# Antibody variants against an oxidative damage protection protein

Our target is an oxidative damage protection protein from Acidobacteriota. The site is a largely helical surface where hydrophobic side chains lie among charged ones.

Here is the target: MNGATVACARCGRSGAPALAKAPVPGPLGVEIRARVCSECWAEWRSVEVMAINELRLNFMDPSAQDILAAEMRRFLGLDGAPGTEPEKNPDPR

And here is the starting antibody Fv: VH: QVQLVQSGAEVKKPGASVKVSCKASGYTFTDFAIHWVRQAPGQGLEWVGWIITKKGTGFYAQKFRGRVTMTRDTSISTAYMELSRLRSDDTAVYYCARRGDGPDNNGFAYWGRGTLVTVSS VL: QAVLTQPPSVSGAPGQRVTISCTGSSSNIGAGNDVHWYQQLPGTAPKLLIYGNNKRPSGVPDRFSGSKSGTSASLAITGLQAEDEADYYCQSLDVKYAQAVFGGGTQLTVL

Folding the sequences together gives this model.
Amino acid sequence: MNGATVACARCGRSGAPALAKAPVPGPLGVEIRARVCSECWAEWRSVEVMAINELRLNFMDPSAQDILAAEMRRFLGLDGAPGTEPEKNPDPR
Amino acid sequence: QVQLVQSGAEVKKPGASVKVSCKASGYTFTDFAIHWVRQAPGQGLEWVGWIITKKGTGFYAQKFRGRVTMTRDTSISTAYMELSRLRSDDTAVYYCARRGDGPDNNGFAYWGRGTLVTVSS
Amino acid sequence: QAVLTQPPSVSGAPGQRVTISCTGSSSNIGAGNDVHWYQQLPGTAPKLLIYGNNKRPSGVPDRFSGSKSGTSASLAITGLQAEDEADYYCQSLDVKYAQAVFGGGTQLTVL
């Protein structure tokens, strides 16, 4: 009775634990669930808080939302086509 | 008192790599990010990227993505910036910097003295 | 190639007031991001002069002040002194490039 697995774009494991549901609404949430394991998603959540504090991002500003989405995609390895190797550089998070 | 002490000057040939260090003291290293800023001779300041020291996660300016890696060693409170495939226009002083102490101060309040990297054939 | 635009140079006589402009765009200053100012004396690292648009770090005289409006910011120096002769940089965050961005710098000469 194992949970679902995913080929994770960030860590590169082919059998990593999948997210139980889309972690955010809309097409982005569908993409994350399909391509990112639960452990790498949790790591992004931790990094996101630290980045918000460092840059003093205002959540209500659409521009801040764009920064976070762009950084999230880079962190999770979602900038490439599905099934490509994770980015070797920069340093994995 | 907060100090950021950087490694000494480097002379490199085009195509090589350089790794600059920044040793922090006077505060809890993992509580603050380290930013890297460079300045070519006679030119202005250019942001290179930053690293979350607690996690080791680096964020890089688009211009340097694919060529720069930022790391740290928390056991010695030291951040590193490595720049690869060097070319002559990478000649610059490379600074490490840290934000101010208060929650409202995300300006770069603390700077290293800088590390001159010269790239020449 | 600076993302933020500053005049290349300004000058003033001792005791006078000078201003240094910093013009950005909707993706940086116009996005509501803070503007910081740095003073750089020859051969030294930059020194934080103003943070959060208008706040002075401890030890910075009150004759230095900053402001922000729309897509632009301004540094004002009153009671100009010879020791103020330096390069000045503005800095903000740009959401389009997801990075910190600097102005090109302004050389202040005290006549």
């Amino acid at each position: 009775m194992n949970g679902a697995t995913v080929a994770c774009a960030r860590c590169g494991r082919s059998g990593a634990p999948a997210l139980a549901k889309a972690p955010v609404p809309g097409p982005l949430g569908v993409e994350i669930r399909a391509r990112v394991c639960s452990e790498c998603w949790a790591e992004w959540r931790s990094v996101e808080v630290m980045a918000i504090n460092e840059l003093r991002l205002n959540f209500m500003d659409p521009s801040a939302q764009d920064i976070l989405a762009a950084e999230m995609r880079r962190f999770l390895g979602l900038d490439g086509a599905p099934g490509t190797e994770p980015e070797k550089n920069p340093d994995p998070r | 008192q907060v100090q950021l002490v950087q490694s000494g000057a480097e002379v490199k040939k085009p195509g090589a790599s350089v790794k600059v260090s920044c040793k922090a003291s006077g505060y809890t290293f993992t509580d603050f990010a380290i930013h890297w800023v460079r300045q070519a001779p006679g030119q202005g300041l250019e942001w290179v990227g930053w690293i979350i020291t607690k996690k080791g996660t680096g964020f890089y300016a688009q211009k340097f993505r694919g060529r720069v890696t930022m790391t740290r060693d928390t056991s010695i409170s030291t951040a590193y910036m490595e720049l690869s495939r060097l070319r002559s226009d990478d000649t610059a002083v490379y600074y490490c910097a840290r934000r101010g102490d208060g929650p409202d101060n995300n300006g770069f309040a603390y700077w290293g003295r800088g590390t001159l990297v010269t790239v020449s054939s | 190639q600076a993302v933020l635009t500053q005049p290349p140079s300004v000058s003033g006589a001792p005791g006078q007031r000078v201003t240094i402009s910093c013009t950005g765009s909707s993706s940086n200053i116009g996005a509501g991001n803070d503007v910081h100012w740095y003073q750089q004396l020859p051969g030294t690292a930059p020194k934080l002069l103003i943070y959060g648009n208008n706040k002075r770090p401890s030890g910075v005289p009150d004759r230095f002040s900053g402001s922000k409006s729309g897509t632009s910011a301004s540094l004002a120096i009153t009671g100009l002194q010879a020791e103020d002769e330096a390069d000045y940089y503005c800095q903000s965050l740009d959401v389009k490039y997801a990075q910190a961005v600097f102005g090109g710098g302004t050389q202040l000469t005290v006549l």

HC marks the antibody's heavy chain and LC its light chain, with numbering sequential along each. All the structures and outcomes are computed predictions, and none has been checked by experiment.

At the start, CDR-H2 covers the target's Val47 and Met50, while CDR-L3 lies against its Ile67. HC His35 hydrogen-bonds to target Glu54, and LC Asp34 forms a salt bridge with target Arg56. Each trial modifies the working design, the best so far, and is judged against it.

## HC Thr53 to Pro and HC Asp104 to Thr

We begin with HC Thr53 to Pro and HC Asp104 to Thr, and the modelled interaction gets much weaker. Thr53 has no lasting target contact and Asp104 only brushes target Arg56, yet the variant cannot be placed reliably. The contacts don't explain this, though proline may distort CDR-H2. We keep the starting design.

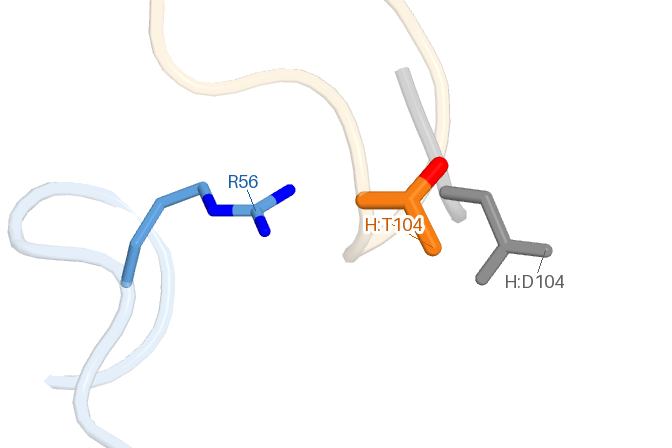
HC Asp104 to Thr near target Arg56, with the old side chain gray, the new one orange and target residues blue. In every panel, a dashed line is a polar contact in that particular model; the text goes by what most predictions agree on, which may be fewer bonds.

## HC Trp50 to Tyr and HC Asn106 to Ala

Together, HC Trp50 to Tyr and HC Asn106 to Ala are expected to help. Trp50 rests against target Ala51, Glu54 and Leu55. Tyrosine keeps the latter two contacts and adds a hydrogen bond to target Glu71, a natural partner for its hydroxyl.

In CDR-H3, alanine gives up Asn106's hydrogen bond to the target's Leu55 backbone and most of its contact with Arg56. The pose shifts, and the HC Ala33 backbone gains a hydrogen bond to target Glu54. The new bonds plausibly outweigh the losses, though we cannot credit either mutation alone. Both enter the working design.

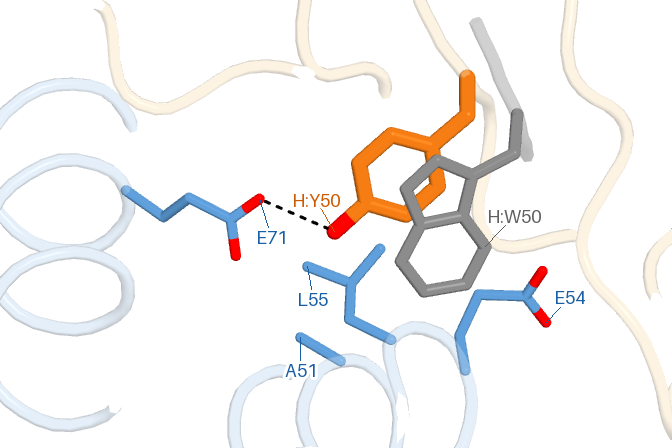
HC Trp50 to Tyr with target Ala51, Glu54, Leu55 and Glu71.

## HC Ile52 to Val and HC Gly56 to Pro

Next come HC Ile52 to Val and HC Gly56 to Pro, which are expected to hurt badly. Ile52 sits against target Met50 and Ala51, while Gly56 has no steady partner. No dependable pose emerges, perhaps because valine has less reach or proline restricts a turn in CDR-H2.

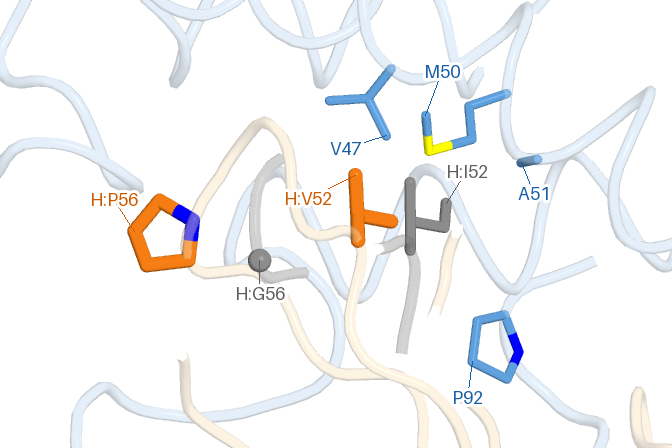
HC Ile52 to Val and Gly56 to Pro near target Val47, Met50 and Ala51.

## HC Gly58 to Arg and HC Phe59 to Val

With HC Gly58 to Arg and HC Phe59 to Val, the modelled interaction weakens sharply. Phe59 covers target Val47 and Glu71, and Gly58 makes no regular contact. The variant's placement is uncertain, but valine may cover too little, or arginine may crowd the loop.

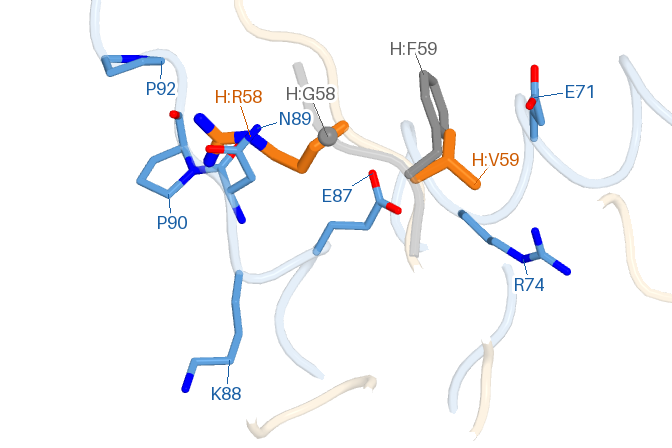
HC Phe59 to Val and Gly58 to Arg, overlaid on the earlier pose near target Glu71, Arg74 and Glu87.

## HC Asp104 to Val and LC Asp34 to Val

Changing both HC Asp104 and LC Asp34 to Val is expected to hurt greatly. Both acids lie near target Arg56, the first grazing it and the second forming a salt bridge. Valine cannot balance that positive charge, which may be why no convincing pose remains.

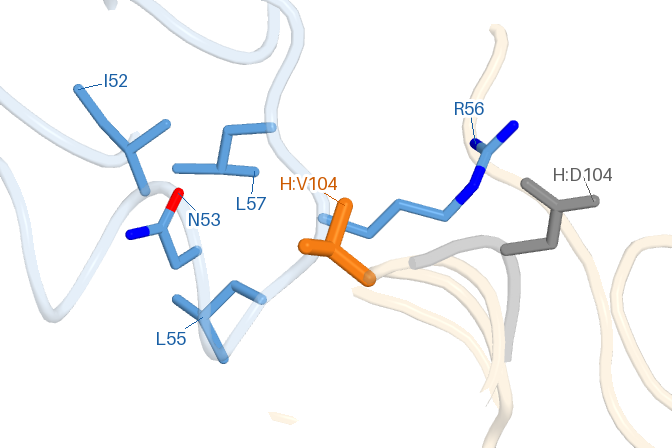
HC Asp104 to Val, overlaid on the earlier pose near target Asn53, Leu55 and Arg56.

## HC His35 to Arg and LC Tyr97 to Arg

Now take HC His35 to Arg with LC Tyr97 to Arg: the modelled interaction gets far weaker. His35 hydrogen-bonds to target Glu54, and the Tyr97 backbone to target Arg74. Arginine might seem a good match for glutamate, but it may be too long for the space at HC 35. Without a reliable pose, we cannot tell.

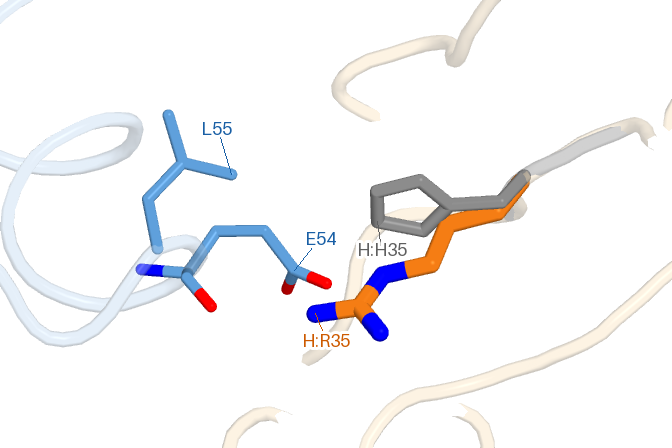
HC His35 to Arg, overlaid on the earlier pose beside target Glu54 and Leu55.

## HC Tyr50 to Trp and HC Lys55 to Pro

This trial pairs HC Tyr50 to Trp with HC Lys55 to Pro, and it is expected to hurt severely. Tryptophan lacks the hydroxyl that reaches target Glu71. Lys55 hydrogen-bonds to target Ser46 and lies across Val47 and Met50, a span proline is unlikely to match. The variant has no clear placement.

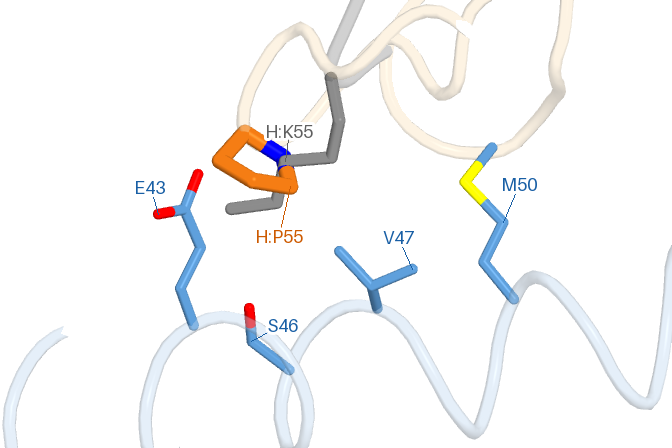
HC Lys55 to Pro with target Glu43, Ser46, Val47 and Met50.

## HC Phe59 to Tyr and LC Leu93 to Val

HC Phe59 to Tyr and LC Leu93 to Val leave the modelled interaction much weaker. Phe59 contacts target Val47 and Glu71, and Leu93 contacts target Leu55 and Ile67. Both mutations are conservative, yet the pose becomes uncertain. Burying a hydroxyl or shortening a hydrophobic contact could each be costly.

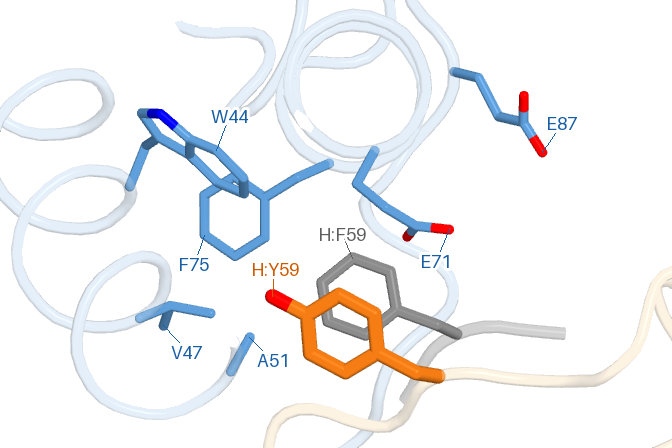
HC Phe59 to Tyr among target Trp44, Val47, Glu71 and Phe75.

## HC Lys54 to Val and HC Gly58 to Ile

What about HC Lys54 to Val with HC Gly58 to Ile? The pair is expected to hurt a great deal, and gives no trustworthy pose. Valine may lose the lysine's contact with target Met50. Both trials replacing Gly58 fare poorly, so CDR-H2 may need glycine there, though neither isolates it.

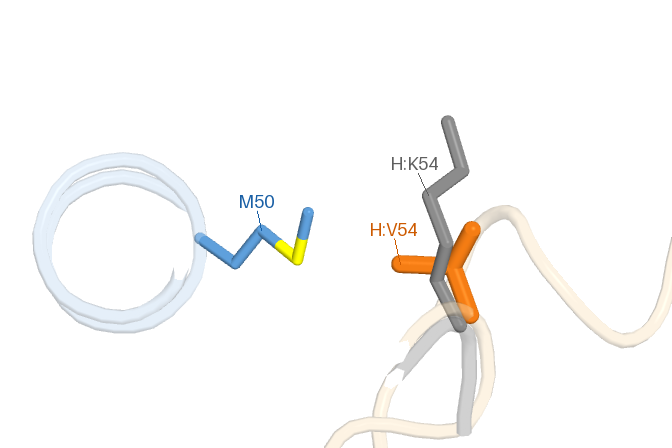
HC Lys54 to Val, overlaid on the earlier pose beside target Met50.

## HC His35 to Lys and HC Arg99 to Lys

After HC His35 to Lys and HC Arg99 to Lys, the modelled interaction is far weaker. His35 bonds to target Glu54, and Arg99 to the target backbone at Asn53 and Glu54. The lysines yield no settled pose, suggesting that positive charge cannot replace this hydrogen-bond geometry.

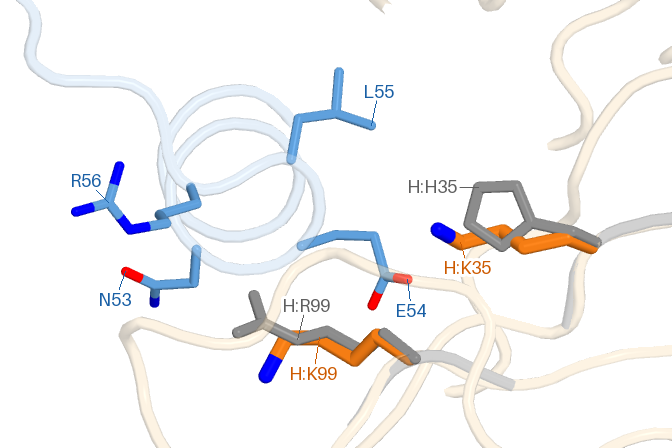
HC Arg99 to Lys and His35 to Lys, overlaid on the earlier pose near target Asn53 through Arg56.

## HC Tyr50 to Trp and HC Lys55 to Leu

HC Tyr50 to Trp returns, now with HC Lys55 to Leu, and is expected to hurt heavily. The groups that bond to target Glu71 and Ser46 are removed, and placement is again unreliable. So the earlier loss with Trp50 need not reflect proline's rigidity alone.

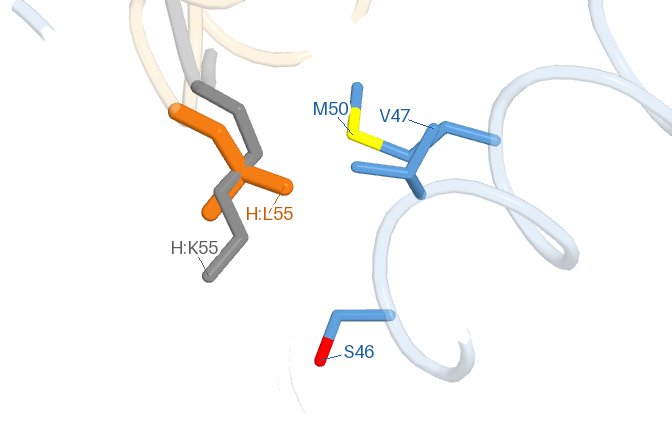
HC Lys55 to Leu with target Ser46, Val47 and Met50.

## HC Ala33 to Gly and HC Lys55 to Leu

Combining HC Ala33 to Gly with HC Lys55 to Leu greatly weakens the modelled interaction, leaving the pose unresolved. Glycine removes the methyl group lying against target Glu54. Lys55, with its long chain and polar tip, is now replaced in three large losses, which implicates it without proving the case.

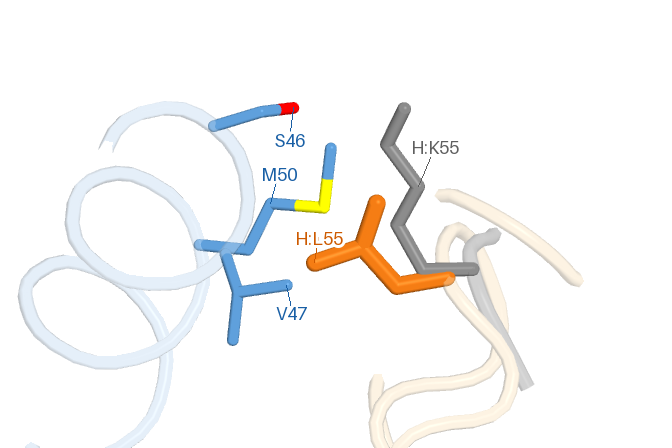
HC Lys55 to Leu, overlaid on the earlier pose near target Ser46, Val47 and Met50.

## HC Phe32 to Asn and LC Gln99 to Asp

With HC Phe32 to Asn and LC Gln99 to Asp, the modelled interaction gets stronger. Phe32 only grazes target Glu54, and its replacement makes no steady contact. In CDR-L3, an unengaged glutamine gives way to an aspartate that forms a salt bridge with target Arg74.

As the pose shifts, HC Trp47 meets that arginine, and the like-charged HC Arg65 is no longer close to it. HC Tyr50 loses target Leu55, and HC Phe59 loses target Val47. Better charge matching is a plausible explanation for the net gain, and we carry both mutations forward.

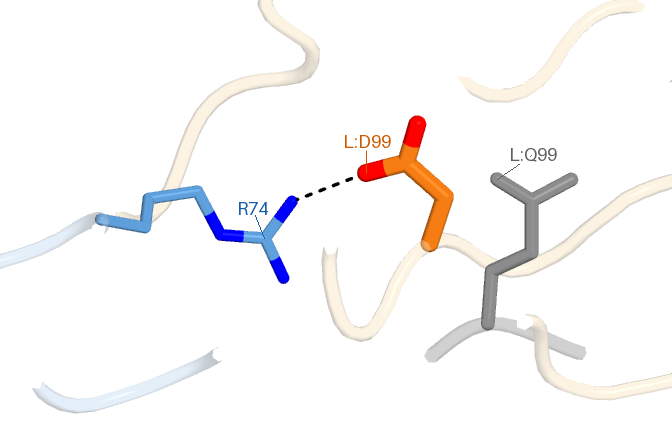
LC Gln99 to Asp beside target Arg74.

## LC Ala31 to Phe and LC Asn33 to Gly

In CDR-L1, LC Ala31 to Phe and LC Asn33 to Gly are expected to help. Alanine hardly reaches target Ser63, whereas phenylalanine spreads over Ser63, Asp66 and Ile67. Glycine surrenders Asn33's hydrogen bond to that serine.

The pose adjusts, bringing HC Ile52 and Phe59 onto target Val47 and letting the LC Val95 backbone bond to target Arg74, while some packing elsewhere is lost. Broader coverage of the helix may repay those losses. Both mutations join the working design.

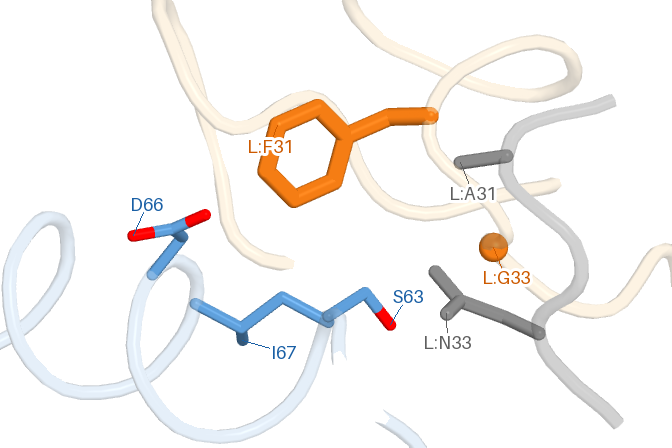
LC Ala31 to Phe and Asn33 to Gly with target Ser63, Asp66 and Ile67.

## LC Leu93 to Phe and LC Asp99 to Arg

LC Leu93 to Phe with LC Asp99 to Arg makes the modelled interaction much weaker. Phenylalanine keeps target Ile67 and adds Ala70. Arginine pairs with target Glu87, but in the shifted pose target Arg74 loses both the salt bridge and its bond to LC Val95. A partner on a possibly mobile loop seems a poor exchange, though the larger ring may also contribute.

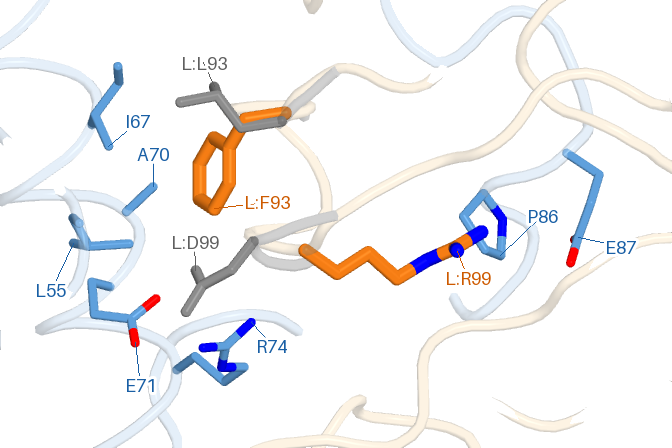
LC Asp99 to Arg and Leu93 to Phe near target Ile67, Ala70, Arg74 and Glu87, with the old binder overlaid on the new pose.

## HC Tyr50 to Lys and HC Arg99 to Asn

We turn to HC Tyr50 to Lys and HC Arg99 to Asn, which are expected to hurt substantially. Both original residues engage target Glu54, and Tyr50 also bonds to target Glu71. The antibody now adopts a different pose, with Lys50 bonding to the target's Arg10 backbone and Asn99 lacking a steady partner. The original pair probably helps set the orientation.

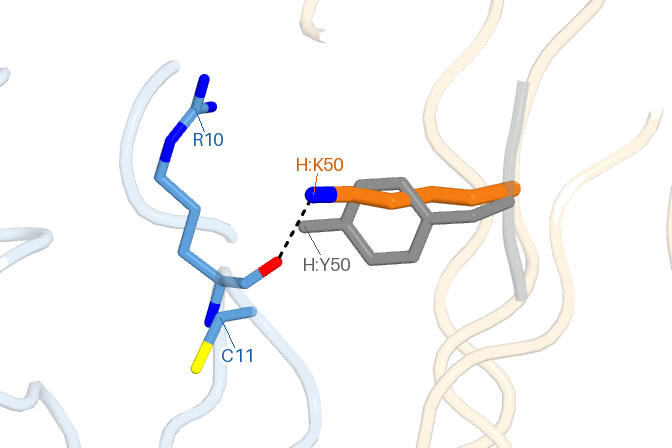
HC Tyr50 to Lys near target Arg10 and Cys11, with the old binder overlaid on the new pose.

## HC Gly102 to His and LC Val95 to Asn

Under HC Gly102 to His and LC Val95 to Asn, the modelled interaction becomes far weaker. HC 102 loses its backbone bond to target Arg56. LC 95 loses its bond to target Arg74 and only skims Ala70, while the shifted pose takes LC Phe31 off target Asp66. Polar asparagine may suit that alanine less well than valine does.

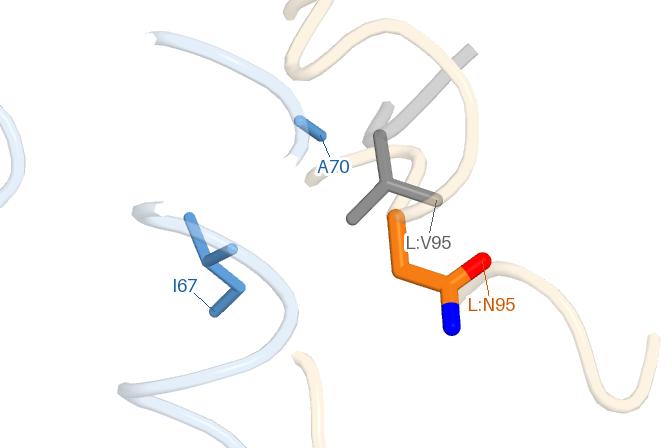
LC Val95 to Asn with target Ile67 and Ala70.

## HC Phe59 to Ile and HC Gly102 to Lys

HC Phe59 to Ile and HC Gly102 to Lys leave the modelled interaction about unchanged. Isoleucine keeps target Glu71 and Phe75, loses Trp44 and Val47, and gains Arg74. HC 102 again loses its bond to target Arg56, hinting that LC Val95 matters more in the previous trial. The working design stays as it is.

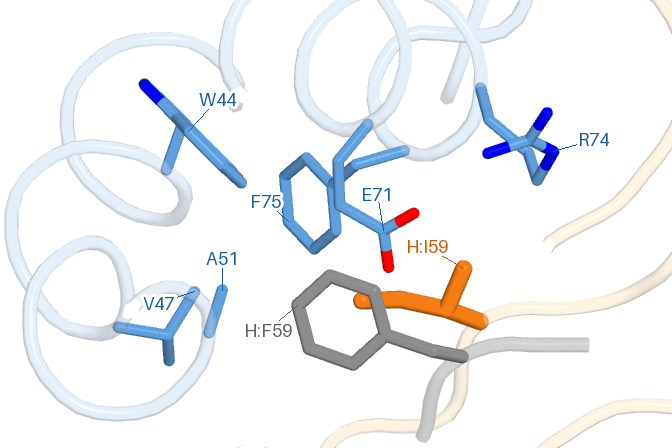
HC Phe59 to Ile among target Trp44, Val47, Glu71, Arg74 and Phe75.

## What this target wants from a binder

The best design combines HC Phe32 to Asn, Trp50 to Tyr and Asn106 to Ala with LC Ala31 to Phe, Asn33 to Gly and Gln99 to Asp. Its modelled interaction is far stronger than the start's, and its interface is confidently predicted.

Here is its sequence: VH: QVQLVQSGAEVKKPGASVKVSCKASGYTFTDNAIHWVRQAPGQGLEWVGYIITKKGTGFYAQKFRGRVTMTRDTSISTAYMELSRLRSDDTAVYYCARRGDGPDNAGFAYWGRGTLVTVSS VL: QAVLTQPPSVSGAPGQRVTISCTGSSSNIGFGGDVHWYQQLPGTAPKLLIYGNNKRPSGVPDRFSGSKSGTSASLAITGLQAEDEADYYCQSLDVKYADAVFGGGTQLTVL

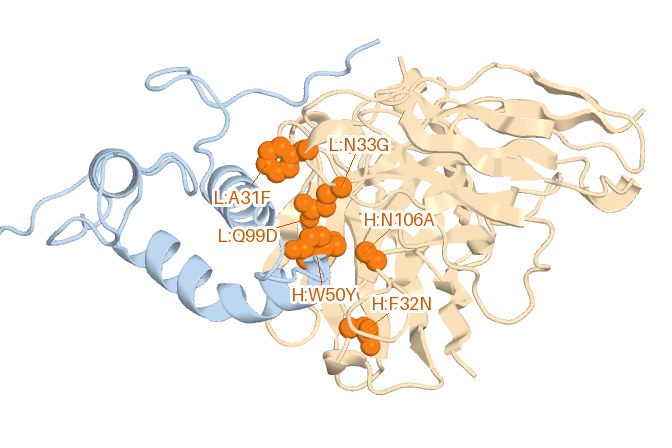
The whole final complex, with the target pale blue, the binder pale orange and side chains that differ from the start as orange spheres.

The predictions favor surrounding target Glu54 with HC Ala33, His35, Arg99 and Tyr50, whose hydroxyl also reaches target Glu71, while the CDR-H3 backbone holds target Arg56. The target's Val47, Met50 and Phe75 patch calls for nonpolar contact from HC Ile52, Thr57, the long chains of Lys54 and Lys55, and phenylalanine or perhaps isoleucine at HC 59.

On the light chain, they favor an acid at LC 99 facing target Arg74, an aromatic ring at LC 31, and aliphatic side chains at LC 93 and 95 against target Ile67 and Ala70. They argue against prolines in CDR-H2, bulk at HC 58, long basic residues at HC 35, and removing the acids near the target's arginines. Because the mutations come in pairs, each single-position preference remains an inference.